Client: The target is butyrate kinase from Mammaliicoccus sciuri, possibly just one domain of it: MNKVVCNIGSNNTEYVLYNGNEKIIDKKLEKRKNYKLDSNQIINEAVNIAYSNGIYSFEIDEIDLVITK
The starting binder is an antibody Fv with heavy and light chains: VH: QVQLVQSGAEVKETGESLNISCKVSGNSFDYHFISWVRQMPGNGLEWMGRISLGYSHTNYRPSFQGHVTISADKSTSTAYLQWRSLKASDTAMYYCARENYFEIERGKYADILDIWGQGTMVTVSS VL: EIVMTQSPLTLPVTPGAPASISCRSSQSLLHSNGYNYLDWYLQKPGQSPQLLIYLASYRFSGVPDRFSGSGSGTDFTLKISRVEAEDVGVYYCMQSGPEYDFGQGTRLEIK

This is the structural model for those sequences.
Amino acid sequence: MNKVVCNIGSNNTEYVLYNGNEKIIDKKLEKRKNYKLDSNQIINEAVNIAYSNGIYSFEIDEIDLVITK
Amino acid sequence: QVQLVQSGAEVKETGESLNISCKVSGNSFDYHFISWVRQMPGNGLEWMGRISLGYSHTNYRPSFQGHVTISADKSTSTAYLQWRSLKASDTAMYYCARENYFEIERGKYADILDIWGQGTMVTVSS
Amino acid sequence: EIVMTQSPLTLPVTPGAPASISCRSSQSLLHSNGYNYLDWYLQKPGQSPQLLIYLASYRFSGVPDRFSGSGSGTDFTLKISRVEAEDVGVYYCMQSGPEYDFGQGTRLEIK
Repeated sequence: MNKVVCNIGSNNTEYVLYNGNEKIIDKKLEKRKNYKLDSNQIINEAVNIAYSNGIYSFEIDEIDLVITK
Repeated sequence: QVQLVQSGAEVKETGESLNISCKVSGNSFDYHFISWVRQMPGNGLEWMGRISLGYSHTNYRPSFQGHVTISADKSTSTAYLQWRSLKASDTAMYYCARENYFEIERGKYADILDIWGQGTMVTVSS
Repeated sequence: EIVMTQSPLTLPVTPGAPASISCRSSQSLLHSNGYNYLDWYLQKPGQSPQLLIYLASYRFSGVPDRFSGSGSGTDFTLKISRVEAEDVGVYYCMQSGPEYDFGQGTRLEIK
């Protein structure tokens, strides 16, 4: 089960890719001016990160957007 | 608004090289995939491959692997489709299209081709 | 590669009449997440393709509700409840797995 958790903070968004309970990659991208106003951009970033790690979009079972402080 | 603007029509001869472009204008996103789709005269649509604008990672239909090159220039938000040596059978309309992923339910997403370029007609004479 | 087979290849329709287009895939498009990755596109004369239906049954934004999609696994149907003149064009089904495979197209014509 492949899952991307997108932790949306005020200055950055952290993308954590899991296979089951195992963390595959944890990538933090610095602020994008409108990242919290454009969840679609965050979703497409998550898919791209998964793809760069050999996981195609149809293999992603879940993408979670989590607002952090 | 996001638009995909393709380069103009091309008339070429067999054996020549060619590079056609697809520029993403408006609020472009570095992390979208751009697909290339071929339509031969009088025939249907045929997906050729895709590229991530942000990572330049590509995925080709096996029948096009080695025949065409898909590339991108992130600084100009432009995807390219290139032939080293054109064949007469490369005569076709070529479209680029943006892949878009969006949430339809909690944690579930769709994968669509939501924005298409206007097409680039390539004519290759033998 | 997944082979996508459409029928009919040409569909003459009287304005106001219903239309139905069949699409079959060589393997199941039902993924483990419960969705069928099957889309429908329309290419109007002289235009680029445009999305109508995604995930077998979801209408894309701005698509009239006279268009509907149904089916699962390997058998899918696009229906137009009342064909209008602007619906003329070629309809393609497409599977959206690791690569995209289009059907050969169905030309809808007004007779």
Where does it sit?

Consultant: The heavy chain lies along a target helix bearing N40, Q41, N44, E45, V47, N48 and Y51, and its CDR-H3 reaches target S57 through I63. The light chain meets target F58. Numbering runs sequentially along each chain, not by an antibody scheme. However plausible, these structures and binding effects are computed, not measured.

Client: What happens with heavy Y31->R in CDR-H1 and light G97->S in CDR-L3?

Consultant: Predicted binding stays about the same. Heavy Y31 lies against target E45 and N48; arginine keeps the backbone hydrogen bond to N48 and forms a salt bridge with E45. Light S97 makes fuller contact with target F58. The pose shifts, though, and losses elsewhere, including light P98 against F58, may offset these gains. The starting design remains the incumbent, our best so far.

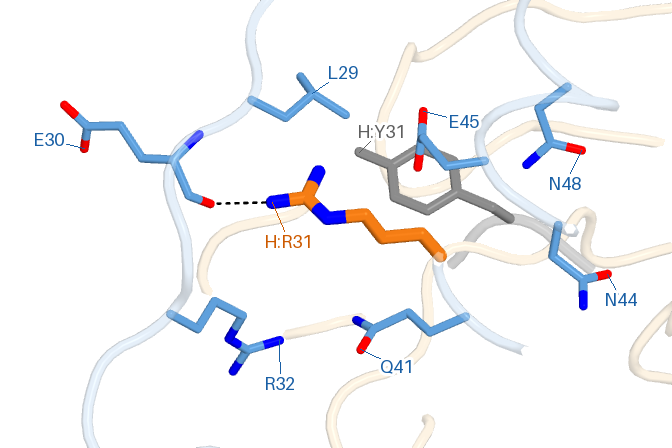
Heavy Y31->R, with the old side chain gray, the new one orange, and target residues including Q41, E45 and N48 blue. Here and below, any dashes link polar atoms that lie close in one sampled model; the text counts only contacts that most of the models share.

Client: And heavy F102->N, in CDR-H3?

Consultant: The modelled interaction is essentially unchanged. The phenylalanine only grazes target N40 and I43, and asparagine finds no lasting partner, so the ring probably contributes little. The edit is not kept.

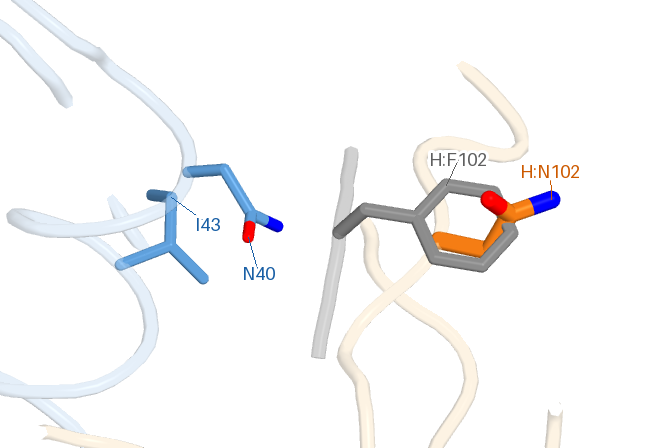
Heavy F102->N beside target N40 and I43.

Client: What about heavy Y31->K alone?

Consultant: It is expected to bind about as well as the incumbent, which stays. Lysine keeps the backbone bond to target N48 and pairs with E45, but also comes near the positive target R32. Attraction and repulsion may roughly cancel.

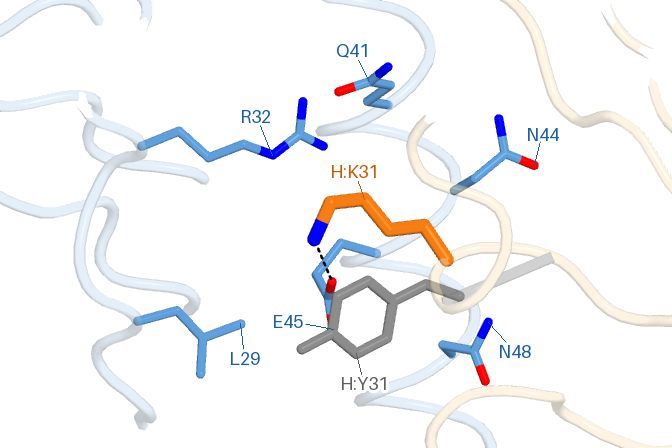
Heavy Y31->K among target R32, E45 and N48.

Client: Suppose we combine heavy Y55->M and T58->I in CDR-H2 with heavy N100->R in CDR-H3.

Consultant: That is predicted to diminish binding. In the incumbent, heavy Y55 rests on target N48, the heavy T58 backbone bonds to target Y51, and heavy N100 hydrogen-bonds to target N40 and N44. A long, charged arginine may fit poorly between those amides, but the variant cannot be placed reliably and no single edit can be blamed. None is retained.

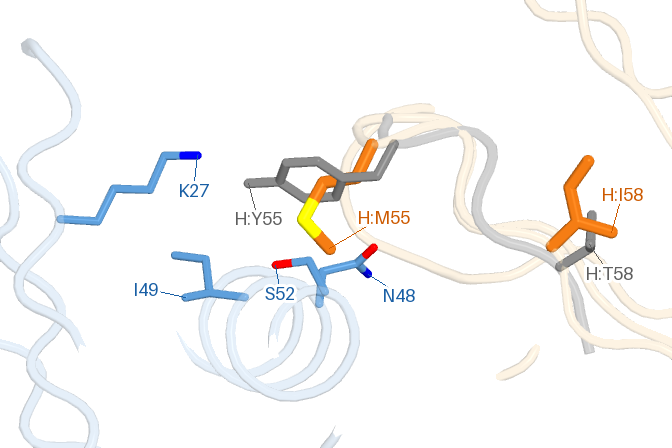
Heavy Y55->M and T58->I, laid onto the earlier design's pose, near target K27, N48, I49 and S52.

Client: How does heavy Y31->T fare?

Consultant: The modelled interaction gets stronger, and this variant becomes the incumbent. Threonine keeps the backbone bond to target N48 and nestles against Q41 and E45. Heavy Y55 gains contact with target I49, while heavy T58 loses its bond to target Y51. A compact, neutral side chain seems to suit this helix face better than a bulky ring.

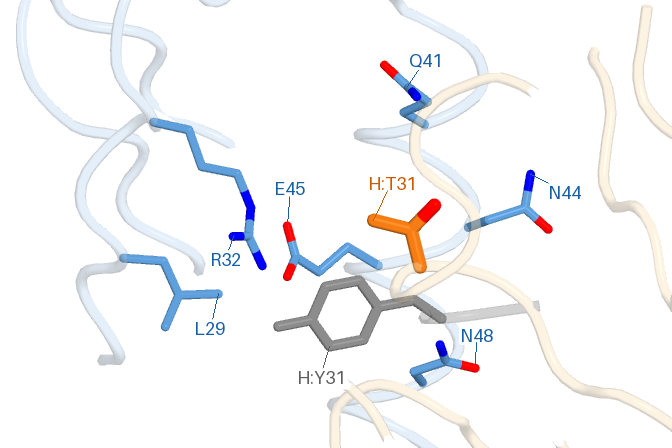
Heavy Y31->T against target Q41, E45 and N48.

Client: What do heavy H32->N and F33->D in CDR-H1 do alongside heavy Y101->F in CDR-H3?

Consultant: This variant is expected to be a much weaker binder, and is dropped. Heavy H32 normally hydrogen-bonds to target N40 and N44, heavy F33 covers target N48 and Y51, and heavy Y101 leans on target V47 and S57. No dependable pose emerges to show new contacts. Burying aspartate where a ring sat could be costly, though the edits are not separated.

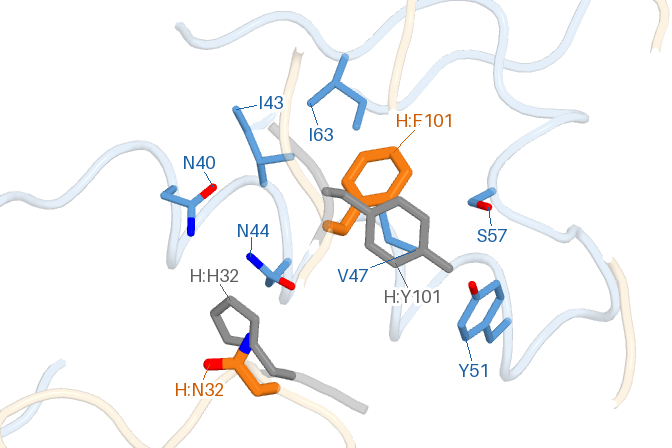
Heavy Y101->F and H32->N, with target N40, N44, V47 and S57.

Client: What about heavy T31->R?

Consultant: Predicted binding diminishes, so threonine stays. Arginine retains contact with target Q41 and the backbone bond to N48, and adds a salt bridge to E45. Like lysine, however, it approaches target R32. Its bulk and that repulsion probably outweigh the new charge pair.

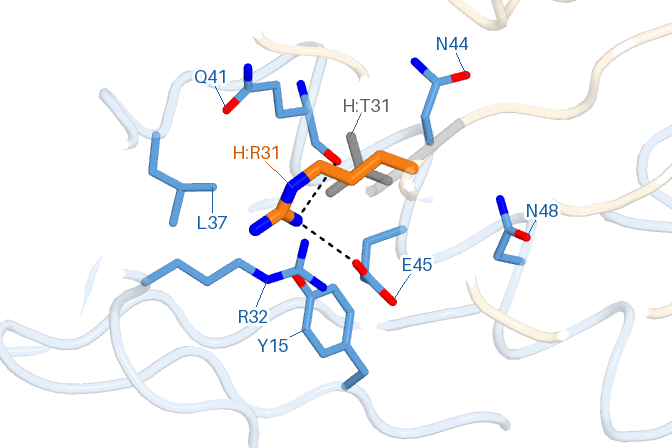
Heavy T31->R near target R32, Q41 and E45.

Client: And the opposite charge, heavy T31->D?

Consultant: The modelled interaction gets weaker here too, and the incumbent stands. Aspartate keeps the backbone bond to target N48, but trades Q41 contact for N44 and puts a negative charge beside E45. With target R32 and E45 both close, either charge appears to meet an unfriendly neighbor.

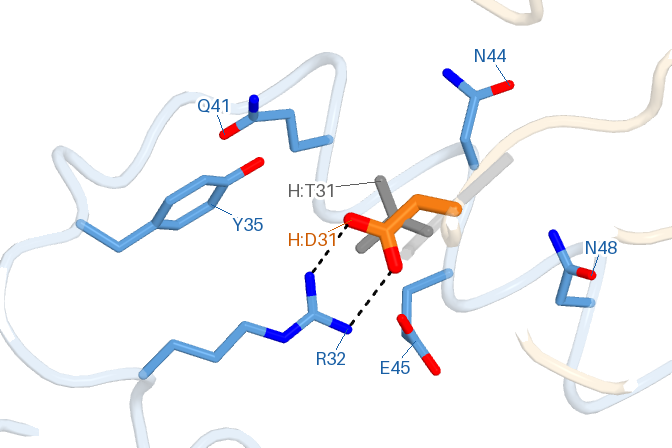
Heavy T31->D near target Q41, N44, E45 and N48.

Client: Consider heavy D30->W in CDR-H1, light S32->H in CDR-L1 and light P98->I in CDR-L3.

Consultant: Together they leave predicted binding about level, and are not carried forward. Tryptophan replaces a salt bridge to target R32 with packing against it. Histidine hydrogen-bonds to target D61, which serine hardly reaches, and isoleucine sits on target F58 as proline does. A loss and a gain may be balancing out.

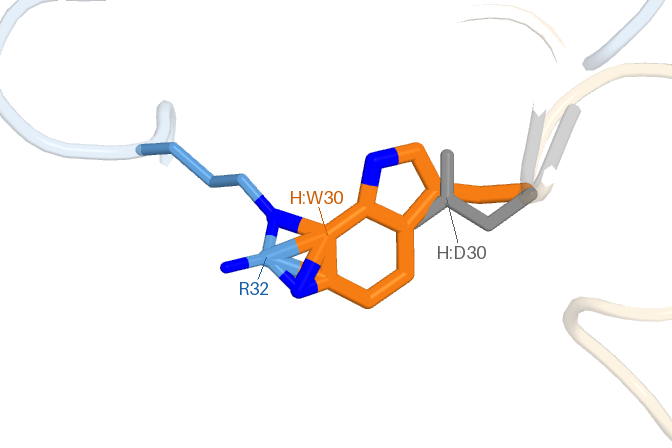
Heavy D30->W next to target R32.

Client: What if heavy T31->D comes with heavy F33->M and, in CDR-H3, heavy G107->M?

Consultant: We should expect a weaker binder, so the incumbent is unchanged. Heavy D31 hydrogen-bonds to target Y35 but again sits near E45. Heavy M33 keeps the ring's partners and adds target V47, while heavy M107 reaches target E62 where glycine only brushed D61. Charge repulsion may still dominate, although the methionines' own effects are unknown.

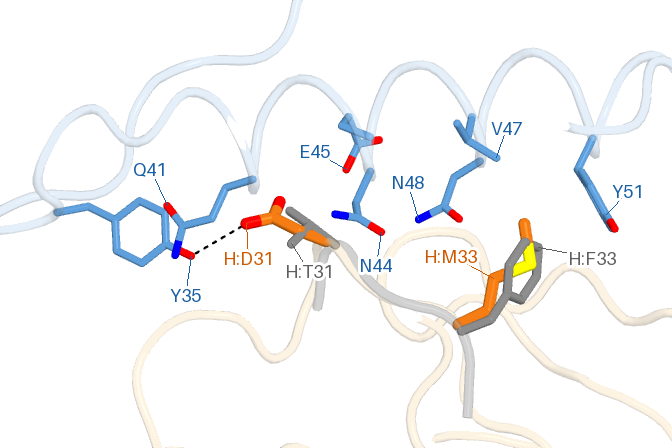
Heavy T31->D and F33->M, with target Y35, E45, V47, N48 and Y51.

Client: How about heavy R50->W, in CDR-H2?

Consultant: The edit is predicted to diminish binding and is set aside. Both side chains lie against target Y51, so the contacts do not explain the difference.

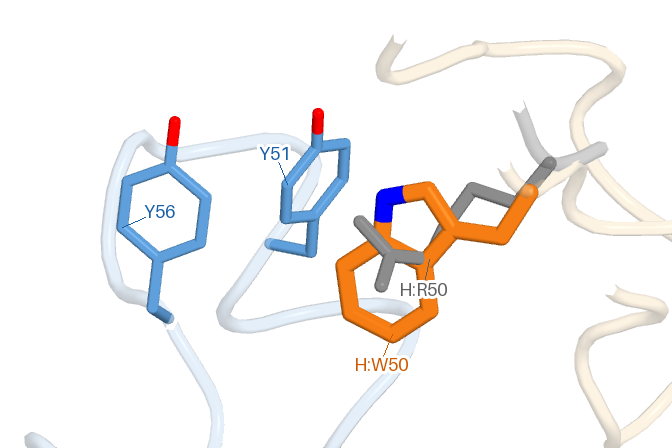
Heavy R50->W beside target Y51 and Y56.

Client: And heavy E99->D, in CDR-H3?

Consultant: No real change in binding is predicted, and glutamate stays. Either acid only skims target N44, so shortening the side chain while preserving its charge presumably disturbs little.

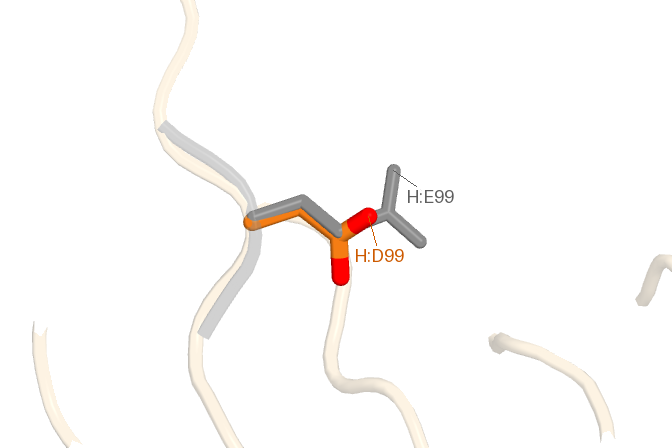
Heavy E99->D, with no target residue close enough to draw.

Client: What comes of heavy S52->N in CDR-H2, plus heavy N100->I and Y101->N?

Consultant: The modelled interaction gets far weaker, and all three are discarded. In the incumbent, heavy S52 is marginally in touch with target N48, while heavy N100 and the heavy Y101 backbone both bond to target N40 and N44. Isoleucine's side chain cannot hydrogen-bond, and asparagine offers target V47 less nonpolar surface than tyrosine. Either could matter, but there is no trustworthy pose to check.

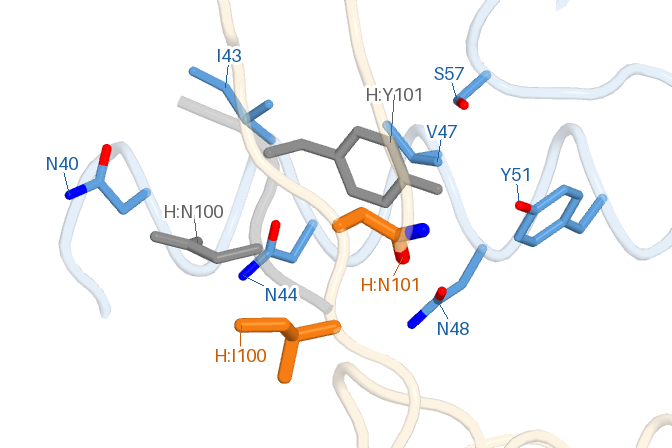
Heavy Y101->N and N100->I, with target N40, N44, V47 and S57.

Client: What about light N33->K in CDR-L1 with light P98->R?

Consultant: The pair is predicted to boost binding, giving a new incumbent. Light N33 has no steady partner, whereas lysine reaches target D61 and hydrogen-bonds to its backbone. Arginine keeps proline's contact with target F58 and extends to Y56. Elsewhere, heavy N27 engages target Y35. Long, positive side chains plausibly suit this acidic stretch of the target, though the credit cannot be divided.

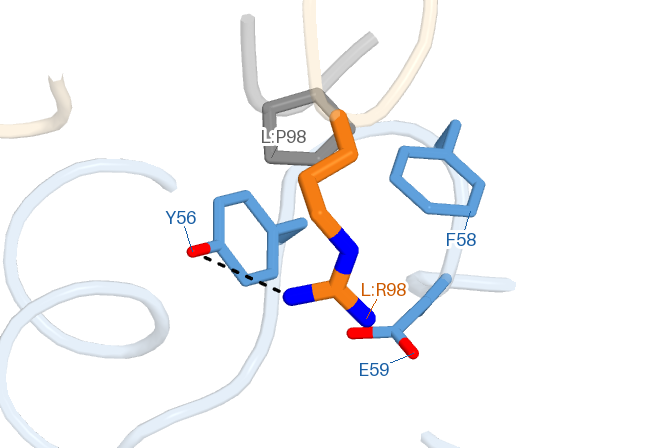
Light P98->R beside target Y56, F58 and E59.

Client: From there, what do heavy T31->Y and light R98->E do?

Consultant: Predicted binding diminishes sharply, so neither is kept. Tyrosine gains a hydrogen bond to target R32 but loses threonine's contact with L37 and its backbone bond to E45. Heavy N27 also lets go of target Y35 and Q41. Light E98 still touches target Y56 and F58, even hydrogen-bonding to Y56, but brings negative charge toward an acidic region. Both edits may contribute.

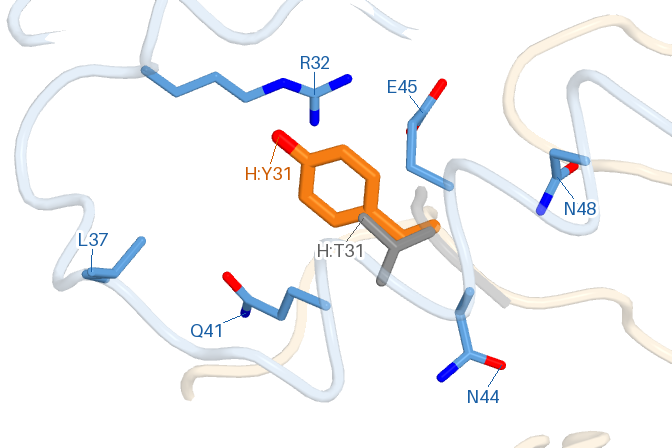
Heavy T31->Y among target R32, L37, Q41 and E45.

Client: And heavy Y101->V, with light Y37->L in CDR-L1 and light G97->I?

Consultant: This variant is expected to be a stronger binder and becomes the incumbent. Valine gives up tyrosine's contacts with target I43, S57 and I63, yet keeps V47 and the backbone bonds to N40 and N44. Light L37 and I97 both settle against target F58, which their predecessors scarcely met, and heavy R106 gains a salt bridge to target E62. Enclosing that ring in nonpolar side chains is a plausible cause, but no edit is isolated.

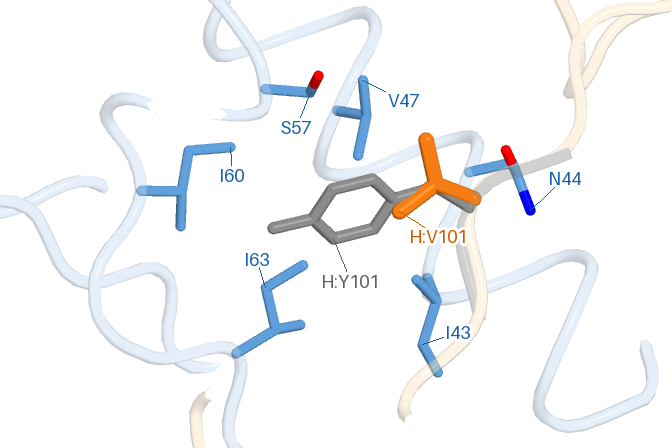
Heavy Y101->V near target I43, N44, V47, S57 and I63.

Client: Which design is best overall?

Consultant: That last variant, predicted to bind far more strongly than the start. It carries heavy T31 and V101 with light K33, L37, I97 and R98: VH: QVQLVQSGAEVKETGESLNISCKVSGNSFDTHFISWVRQMPGNGLEWMGRISLGYSHTNYRPSFQGHVTISADKSTSTAYLQWRSLKASDTAMYYCARENVFEIERGKYADILDIWGQGTMVTVSS VL: EIVMTQSPLTLPVTPGAPASISCRSSQSLLHSKGYNLLDWYLQKPGQSPQLLIYLASYRFSGVPDRFSGSGSGTDFTLKISRVEAEDVGVYYCMQSIREYDFGQGTRLEIK

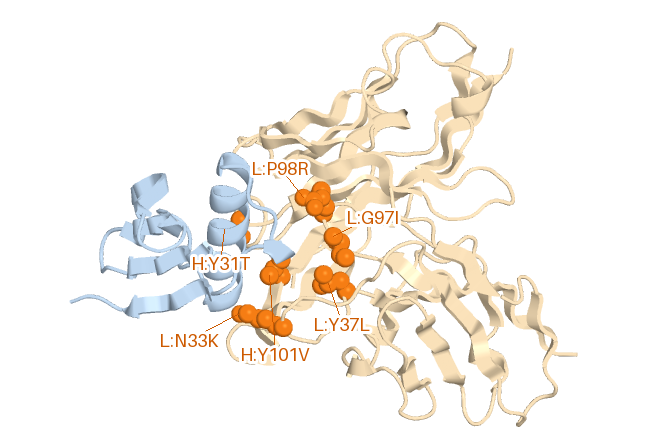
The final complex, with the target pale blue, the binder pale orange and side chains that differ from the start as orange spheres.

Client: So what does this target want from a binder?

Consultant: Along the helix, the predictions favor hydrogen bonds to target N40 and N44 from heavy H32, heavy N100 and the backbone of heavy position 101, where valine suffices to cover target V47. At heavy position 31 they prefer small, neutral threonine, the only gain traced to a single edit. The best design also keeps aromatic heavy F33 and Y55 around target N48, and heavy R50.

Beyond the helix, they favor nonpolar light L37 and I97 around target F58, with long, positive light K33 and R98 reaching target D61 and Y56, though that evidence comes from combined edits.

They argue against charge or bulk at heavy position 31 and tryptophan at heavy position 50. Less certainly, they discourage an acid at light position 98 and replacing heavy H32, F33 or N100. An added salt bridge is no guarantee of stronger predicted binding when a like charge sits next door.